The binder covers a mostly helical face of a DinB-like domain-containing protein, where aromatic and small aliphatic side chains sit among histidines and charged residues, bordered by loops. It is a 64-residue minibinder that meets this surface with two helices, the loop between them and both chain ends. All structures and outcomes here are computed rather than measured, with binding judged from the predicted interfaces.

Target sequence: MELLIKELKKLLIGGGAHVGLKDAAADIPFAMLGERPHGLPYSIWQLVEHIRIAQWDMLEFSKDGNHKSPKWPDEYWPEENAPADKNSWDKTLKQIDDDLNEFIELIQKRDLYEPIPHGSGQNILREAFQIADHAAYHIAEIVVIRRLLGIWK

Starting binder, the first parent sequence: RPFDWDDNLSERLQRAVILMMKAAAYENDDIDALFAEDPDSDDGVLGVTKDEFIDLLTEGMKFF

In silico complex, binder last:
Amino acid sequence: MELLIKELKKLLIGGGAHVGLKDAAADIPFAMLGERPHGLPYSIWQLVEHIRIAQWDMLEFSKDGNHKSPKWPDEYWPEENAPADKNSWDKTLKQIDDDLNEFIELIQKRDLYEPIPHGSGQNILREAFQIADHAAYHIAEIVVIRRLLGIWK
Amino acid sequence: RPFDWDDNLSERLQRAVILMMKAAAYENDDIDALFAEDPDSDDGVLGVTKDEFIDLLTEGMKFF
Repeated sequence: MELLIKELKKLLIGGGAHVGLKDAAADIPFAMLGERPHGLPYSIWQLVEHIRIAQWDMLEFSKDGNHKSPKWPDEYWPEENAPADKNSWDKTLKQIDDDLNEFIELIQKRDLYEPIPHGSGQNILREAFQIADHAAYHIAEIVVIRRLLGIWK
Repeated sequence: RPFDWDDNLSERLQRAVILMMKAAAYENDDIDALFAEDPDSDDGVLGVTKDEFIDLLTEGMKFF
């Protein structure tokens, strides 16, 4: 059990086989956060805020039987293509990190295999895999957009 | 909750994920080398044109 939690923590943080979110979202000029290169439907801001909303939703679902999920898909995406200001950008990044740390604490205290009572068969192990897998997909999209914009290492 | 990755992805969306991961992992600065020059070609790292790649990513957004 302790080894499983250790490996889940590594997977949730990222940076193993591919870059993690902190590196993918680091050192981006603020004016570039709203760019959608080559007619793509989403910007870096939209992808990062989408990661936040989905992670937050899975965390709160895991904690609270009274949690109300947003309406899929529209409420899992911000309407604007760019953050309102730098404070909004910094706040989103901080919230992702805070919610991830809370989830990592949760997996150390909960039975990973027991179904979540208010779920439809999900357990904490499944939520952990989904948080990590969903983030990895969108982190790769962020890297591709940065490459298309010419702002990737 | 409405998001659940347990559903089987279509073969087209599975391909989109694979190609996107390849594009993200590509180490060279020459991003044009990723893409085929026309739809009848399978050249380039990804074997698809830039337009085909963008269409696949756009479709993935509707699913994920």

Round 1 swaps the binder's C-terminal phenylalanine 64 to valine. Phe64 rests against target Tyr137, and its backbone hydrogen-bonds to target His50. With valine, the binder is predicted to bind about as tightly, so the parent sequence stays. Val64 keeps the Tyr137 contact without the hydrogen bond, suggesting that an aromatic ring is optional here.

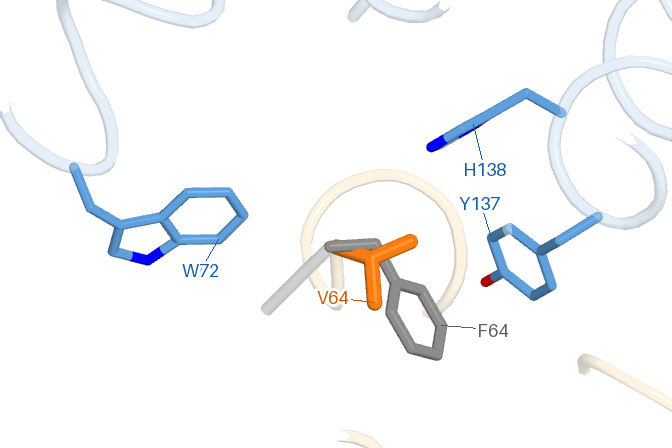
Phenylalanine 64 to valine, with the old side chain gray, the new one orange, and target Trp72, Tyr137 and His138 blue. In every panel, a dashed line is a polar contact in that particular model; the text goes by what most predictions agree on, which may be fewer bonds.

Round 2 combines proline 2 to threonine, leucine 57 to tyrosine and phenylalanine 64 to histidine. On the target, Pro2 touches Ser69, Trp72 and Tyr76, Leu57 touches Leu40, and Phe64 meets His50 and Tyr137. Modeling suggests a loss of affinity, and the swaps are dropped. No reliable pose emerges, and the blame can't be assigned to any one swap.

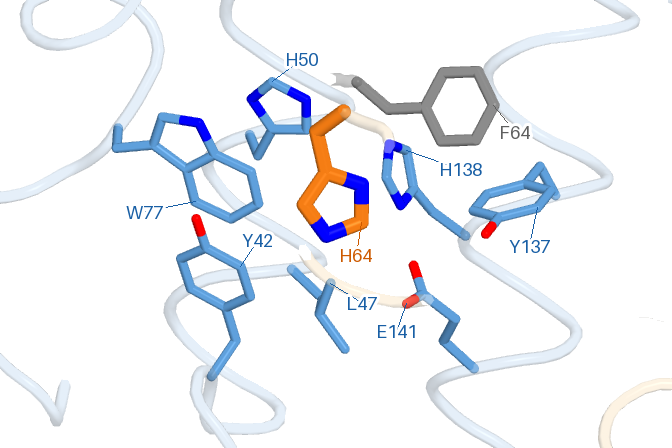
Phenylalanine 64 to histidine, near target His50, Tyr137 and His138.

Round 3 changes threonine 58 to leucine in the second helix, where threonine sits against target Pro41. Here's the deal with this variant: it is predicted to bind worse, and is set aside. Its placement is uncertain, though a longer side chain may fit poorly against that target loop.

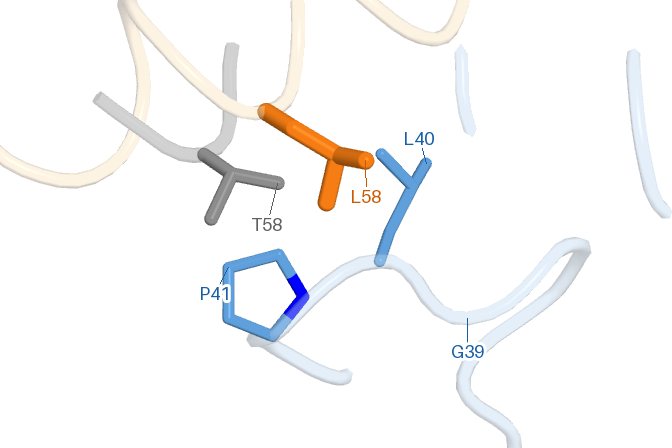
Threonine 58 to leucine, beside target Gly39, Leu40 and Pro41.

Round 4 tries phenylalanine 64 to glutamate, replacing the ring that lies on target Tyr137. With glutamate, the modeled binder holds on about as tightly, and the parent sequence stands. Glu64 hydrogen-bonds to target His50, His134 and His138 and touches Trp72. A carboxylate suits histidine donors, so polar contacts may compensate for the lost packing.

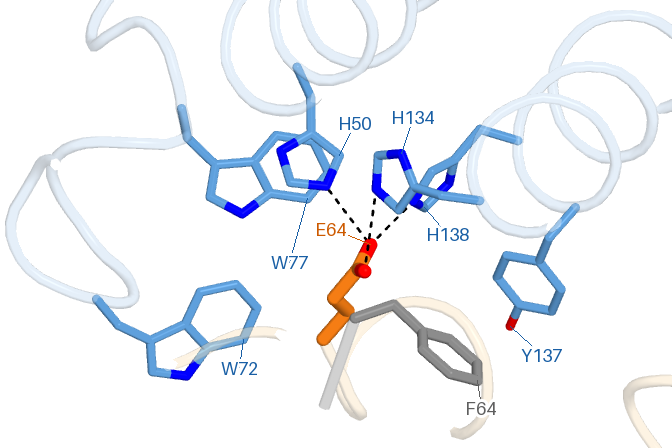
Phenylalanine 64 to glutamate, among target His50, Trp72, His134 and His138.

Round 5 swaps isoleucine 31 to leucine in the connecting loop, which leans here on target Arg147 and Leu148. Modeling suggests that affinity is retained, and the swap isn't kept. Leu31 still reaches Leu148, which may be all this position needs.

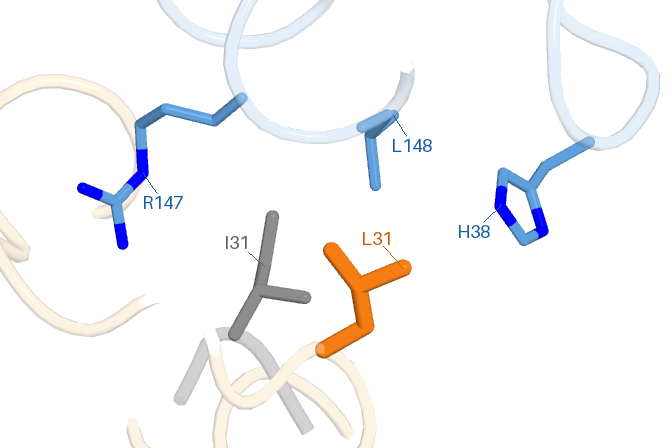
Isoleucine 31 to leucine, with target His38, Arg147 and Leu148.

Round 6 changes valine 17 to phenylalanine, at a first-helix position touching target Tyr137. The prediction for this one is about the same binding, so valine stays. Phe17 meets the same tyrosine, and its extra bulk apparently finds nothing more to grip.

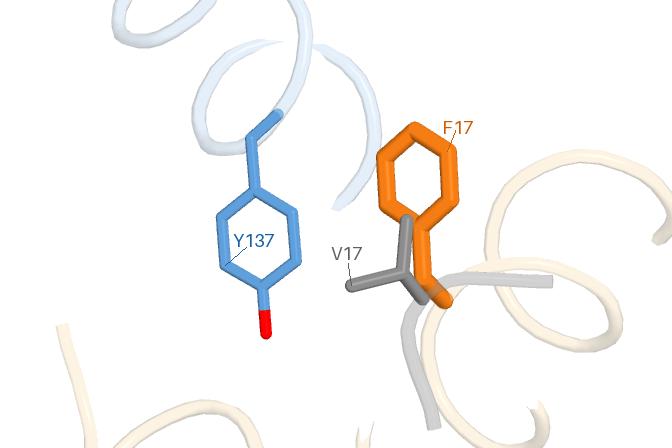
Valine 17 to phenylalanine, beside target Tyr137.

Round 7 brings methionine 21 to tryptophan, alanine 23 to tyrosine and isoleucine 31 to tryptophan. On the target, Met21 covers Ala140, Ala23 grazes Val144 and Arg147, and Ile31 contacts Arg147 and Leu148. With these aromatics, predicted binding is about as tight, and none is carried forward. Trp21 now meets target Ala136, Tyr23 meets Val144, and Trp31 meets His38 and Leu148. Binder Ala24 comes away from target Ala140 and Val143, so gains and losses may cancel.

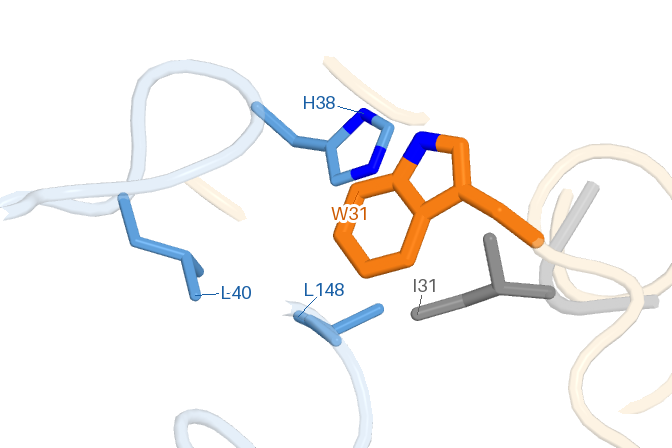
Isoleucine 31 to tryptophan, with the old binder overlaid on the new pose near target His38, Leu40 and Leu148.

Round 8 combines methionine 20 to glutamine, phenylalanine 53 to isoleucine and isoleucine 54 to lysine. Met20 lies across target Tyr137, Ala140 and Glu141, while Phe53 touches target Val144 and Ile54 touches target Leu40. Modeling suggests the binder loses affinity, so the parent sequence remains. There is no dependable pose to inspect, but adding polarity at hydrophobic contacts is a plausible cost.

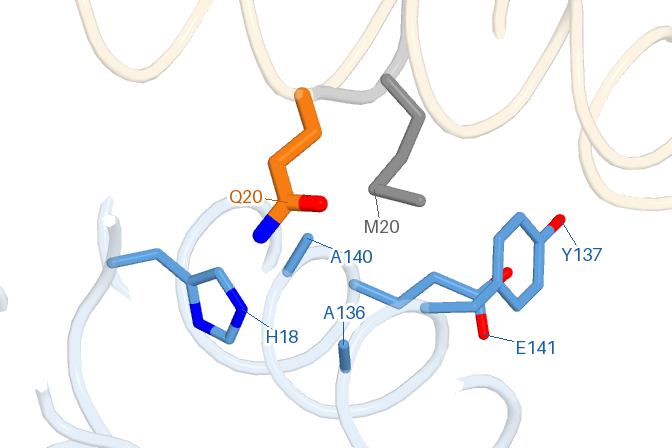
Methionine 20 to glutamine, overlaid on the parent's pose near target Tyr137, Ala140 and Glu141.

Round 9 tries phenylalanine 3 to leucine, alanine 24 to tryptophan and threonine 58 to isoleucine. On the target, Phe3 nestles among Met58, Trp72 and His134, Ala24 faces Ala140 and Val143, and Thr58 meets Pro41. The verdict is weaker predicted binding, and the set is dropped. The model can't place this variant with confidence. Tryptophan might crowd the target helix, though its effect isn't isolated.

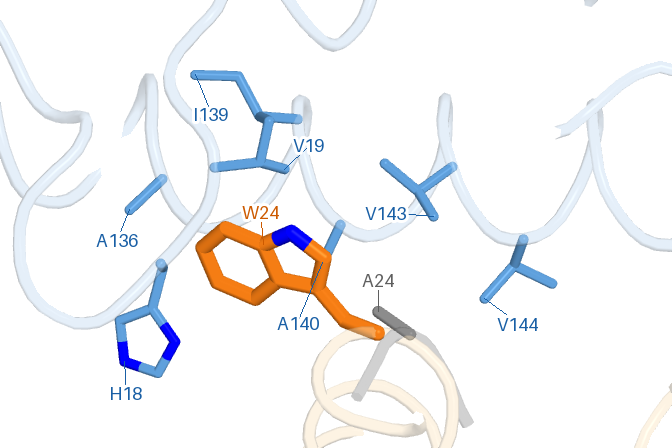
Alanine 24 to tryptophan, near target Ala140, Val143 and Val144.

Round 10 swaps phenylalanine 63 to alanine at the end of the second helix, where the ring only brushes target Trp72. With alanine, the binder is predicted to bind far more tightly, and this becomes the parent sequence. Ala63 hardly touches the target either, but its neighbors change. Binder Gly60 gains a backbone hydrogen bond to target Tyr137, and binder Met61 gains one to target Glu141, also picking up Leu40 and leaving Trp77. Removing the ring may let this helix end settle more snugly.

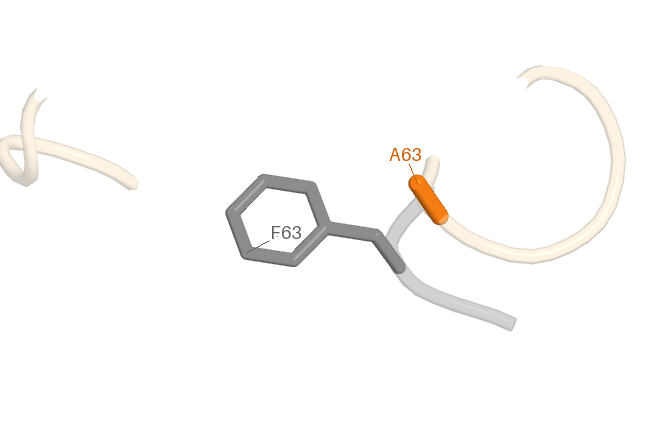
Phenylalanine 63 to alanine, with no target residue close enough to draw.

Round 11 changes glutamate 27 to arginine, at a loop position that skims target Arg147 and Lys153. Modeling suggests affinity holds steady, so glutamate stays. Arg27 only grazes Arg147, which may be why reversing the charge matters so little.

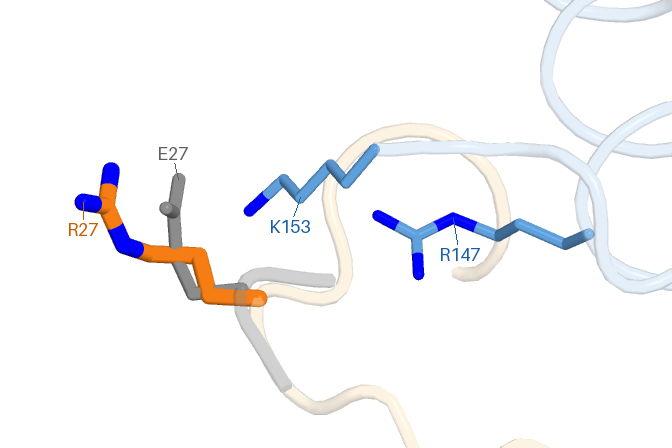
Glutamate 27 to arginine, near target Arg147 and Lys153.

Round 12 combines phenylalanine 3 to methionine, aspartate 4 to proline and methionine 61 to leucine. Phe3 contacts target Trp72 and His134, and Asp4 forms a salt bridge with target Arg126. Met61 sits among target Leu40, Pro41, Tyr42, Glu141 and Ile145. Here's how this one comes out: predicted binding is far worse, and it is discarded. No trustworthy pose results. Losing the ring, the negative charge or methionine's flexible reach could each contribute.

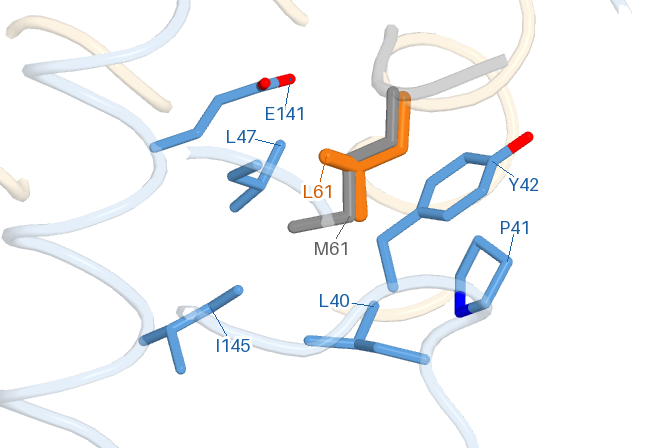
Methionine 61 to leucine, among target Leu40, Pro41, Tyr42, Glu141 and Ile145.

Round 13 brings aspartate 6 to asparagine, methionine 20 to threonine and methionine 21 to arginine. In the current parent, Asp6 only skims target Arg126. Both methionines cover target Tyr137 and Ala140, and Met20 also reaches Glu141 and Val144. With these swaps, the binder is predicted to bind more tightly, and all three enter the parent sequence. Asn6 hydrogen-bonds to target Asp133, Arg21 forms a salt bridge with it, and Thr20 keeps the old contacts apart from Val144. Giving that aspartate complementary partners probably helps, but the credit belongs to the set.

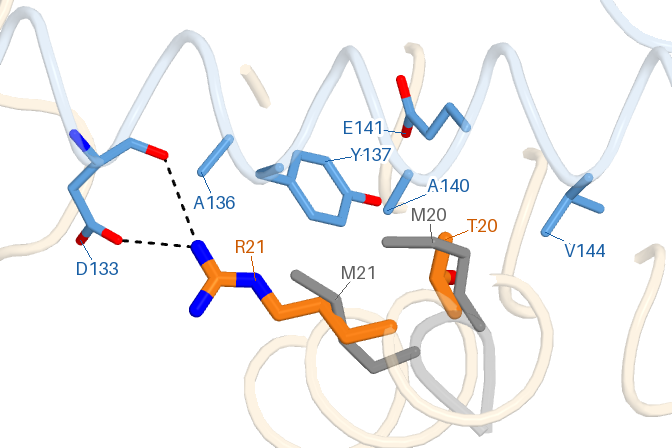
Methionine 20 to threonine and methionine 21 to arginine, with target Asp133, Tyr137, Ala140 and Glu141.

Round 14 swaps valine 17 to isoleucine, at the contact with target Tyr137. Modeling suggests essentially unchanged affinity, so valine remains. Ile17 touches the same ring, and as with phenylalanine, added size seems to buy nothing.

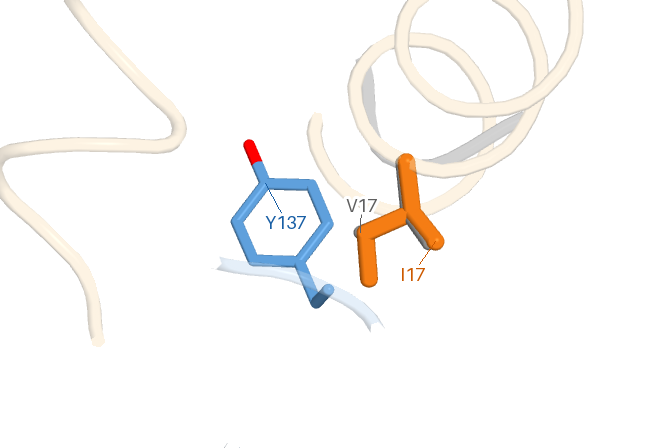
Valine 17 to isoleucine, against target Tyr137.

Round 15 joins valine 17 to isoleucine with glutamate 27 to aspartate and aspartate 38 to serine. Val17 touches target Tyr137, Glu27 brushes target Arg147, and Asp38, in the binder's loop, has no consistent partner. The upshot is about the same predicted binding, and the parent sequence stands. Ile17 keeps its contact, Asp27 grazes target Arg147 and Lys153, and Ser38 stays unengaged, so the loop swaps look peripheral.

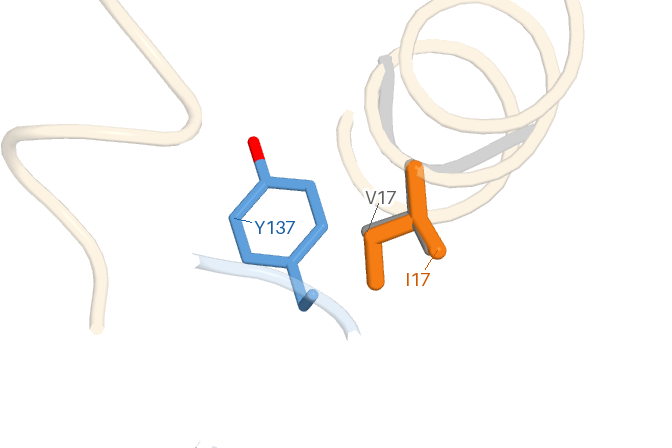
The valine 17 to isoleucine swap, beside target Tyr137.

Round 16 changes glutamate 27 to asparagine, removing a charge at the fringe of target Arg147. With asparagine, the binder is expected to bind just as tightly, and the swap isn't kept. The contact stays marginal, as it does for every residue tried here.

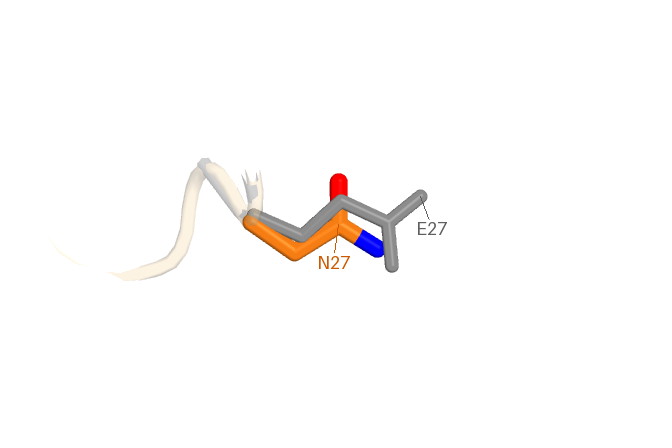
Glutamate 27 to asparagine, with no target residue near enough to show.

The best design overall is the parent sequence from round 13, predicted to bind far better than the start. It carries aspartate 6 to asparagine, methionine 20 to threonine, methionine 21 to arginine and phenylalanine 63 to alanine.

Final binder: RPFDWNDNLSERLQRAVILTRKAAAYENDDIDALFAEDPDSDDGVLGVTKDEFIDLLTEGMKAF

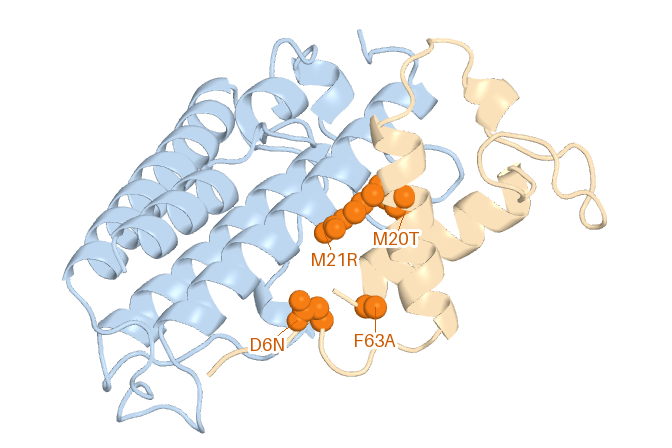
The whole final complex, with the target pale blue, the binder pale orange, and side chains that differ from the start as orange spheres.

So what does this target want? At the binder's N-terminus, the predictions favor designs with aromatic Phe3 against target Trp72 and His134, Arg1 paired with target Glu127, and Asp4 and Asp7 paired with target Arg126. They favor a hydrogen-bond donor at 6 and a positive charge at 21 facing target Asp133, while compact residues at 17, 20 and 24 suffice along the target helix. The connecting loop holds target Arg147 mainly through its backbone. On the second helix, the favored arrangement has Phe53 on target Val144, with Leu57, Thr58 and Met61 along the target's Leu40 to Tyr42 loop, and a small residue at 63.

Binder positions 17, 27, 31 and 64 tolerate some variety. The predictions argue against leucine at 58 and phenylalanine at 63. Less certainly, because those swaps come in groups, they also discourage bulk at 24, charge at 54, and replacing Phe3, Asp4 or Met61.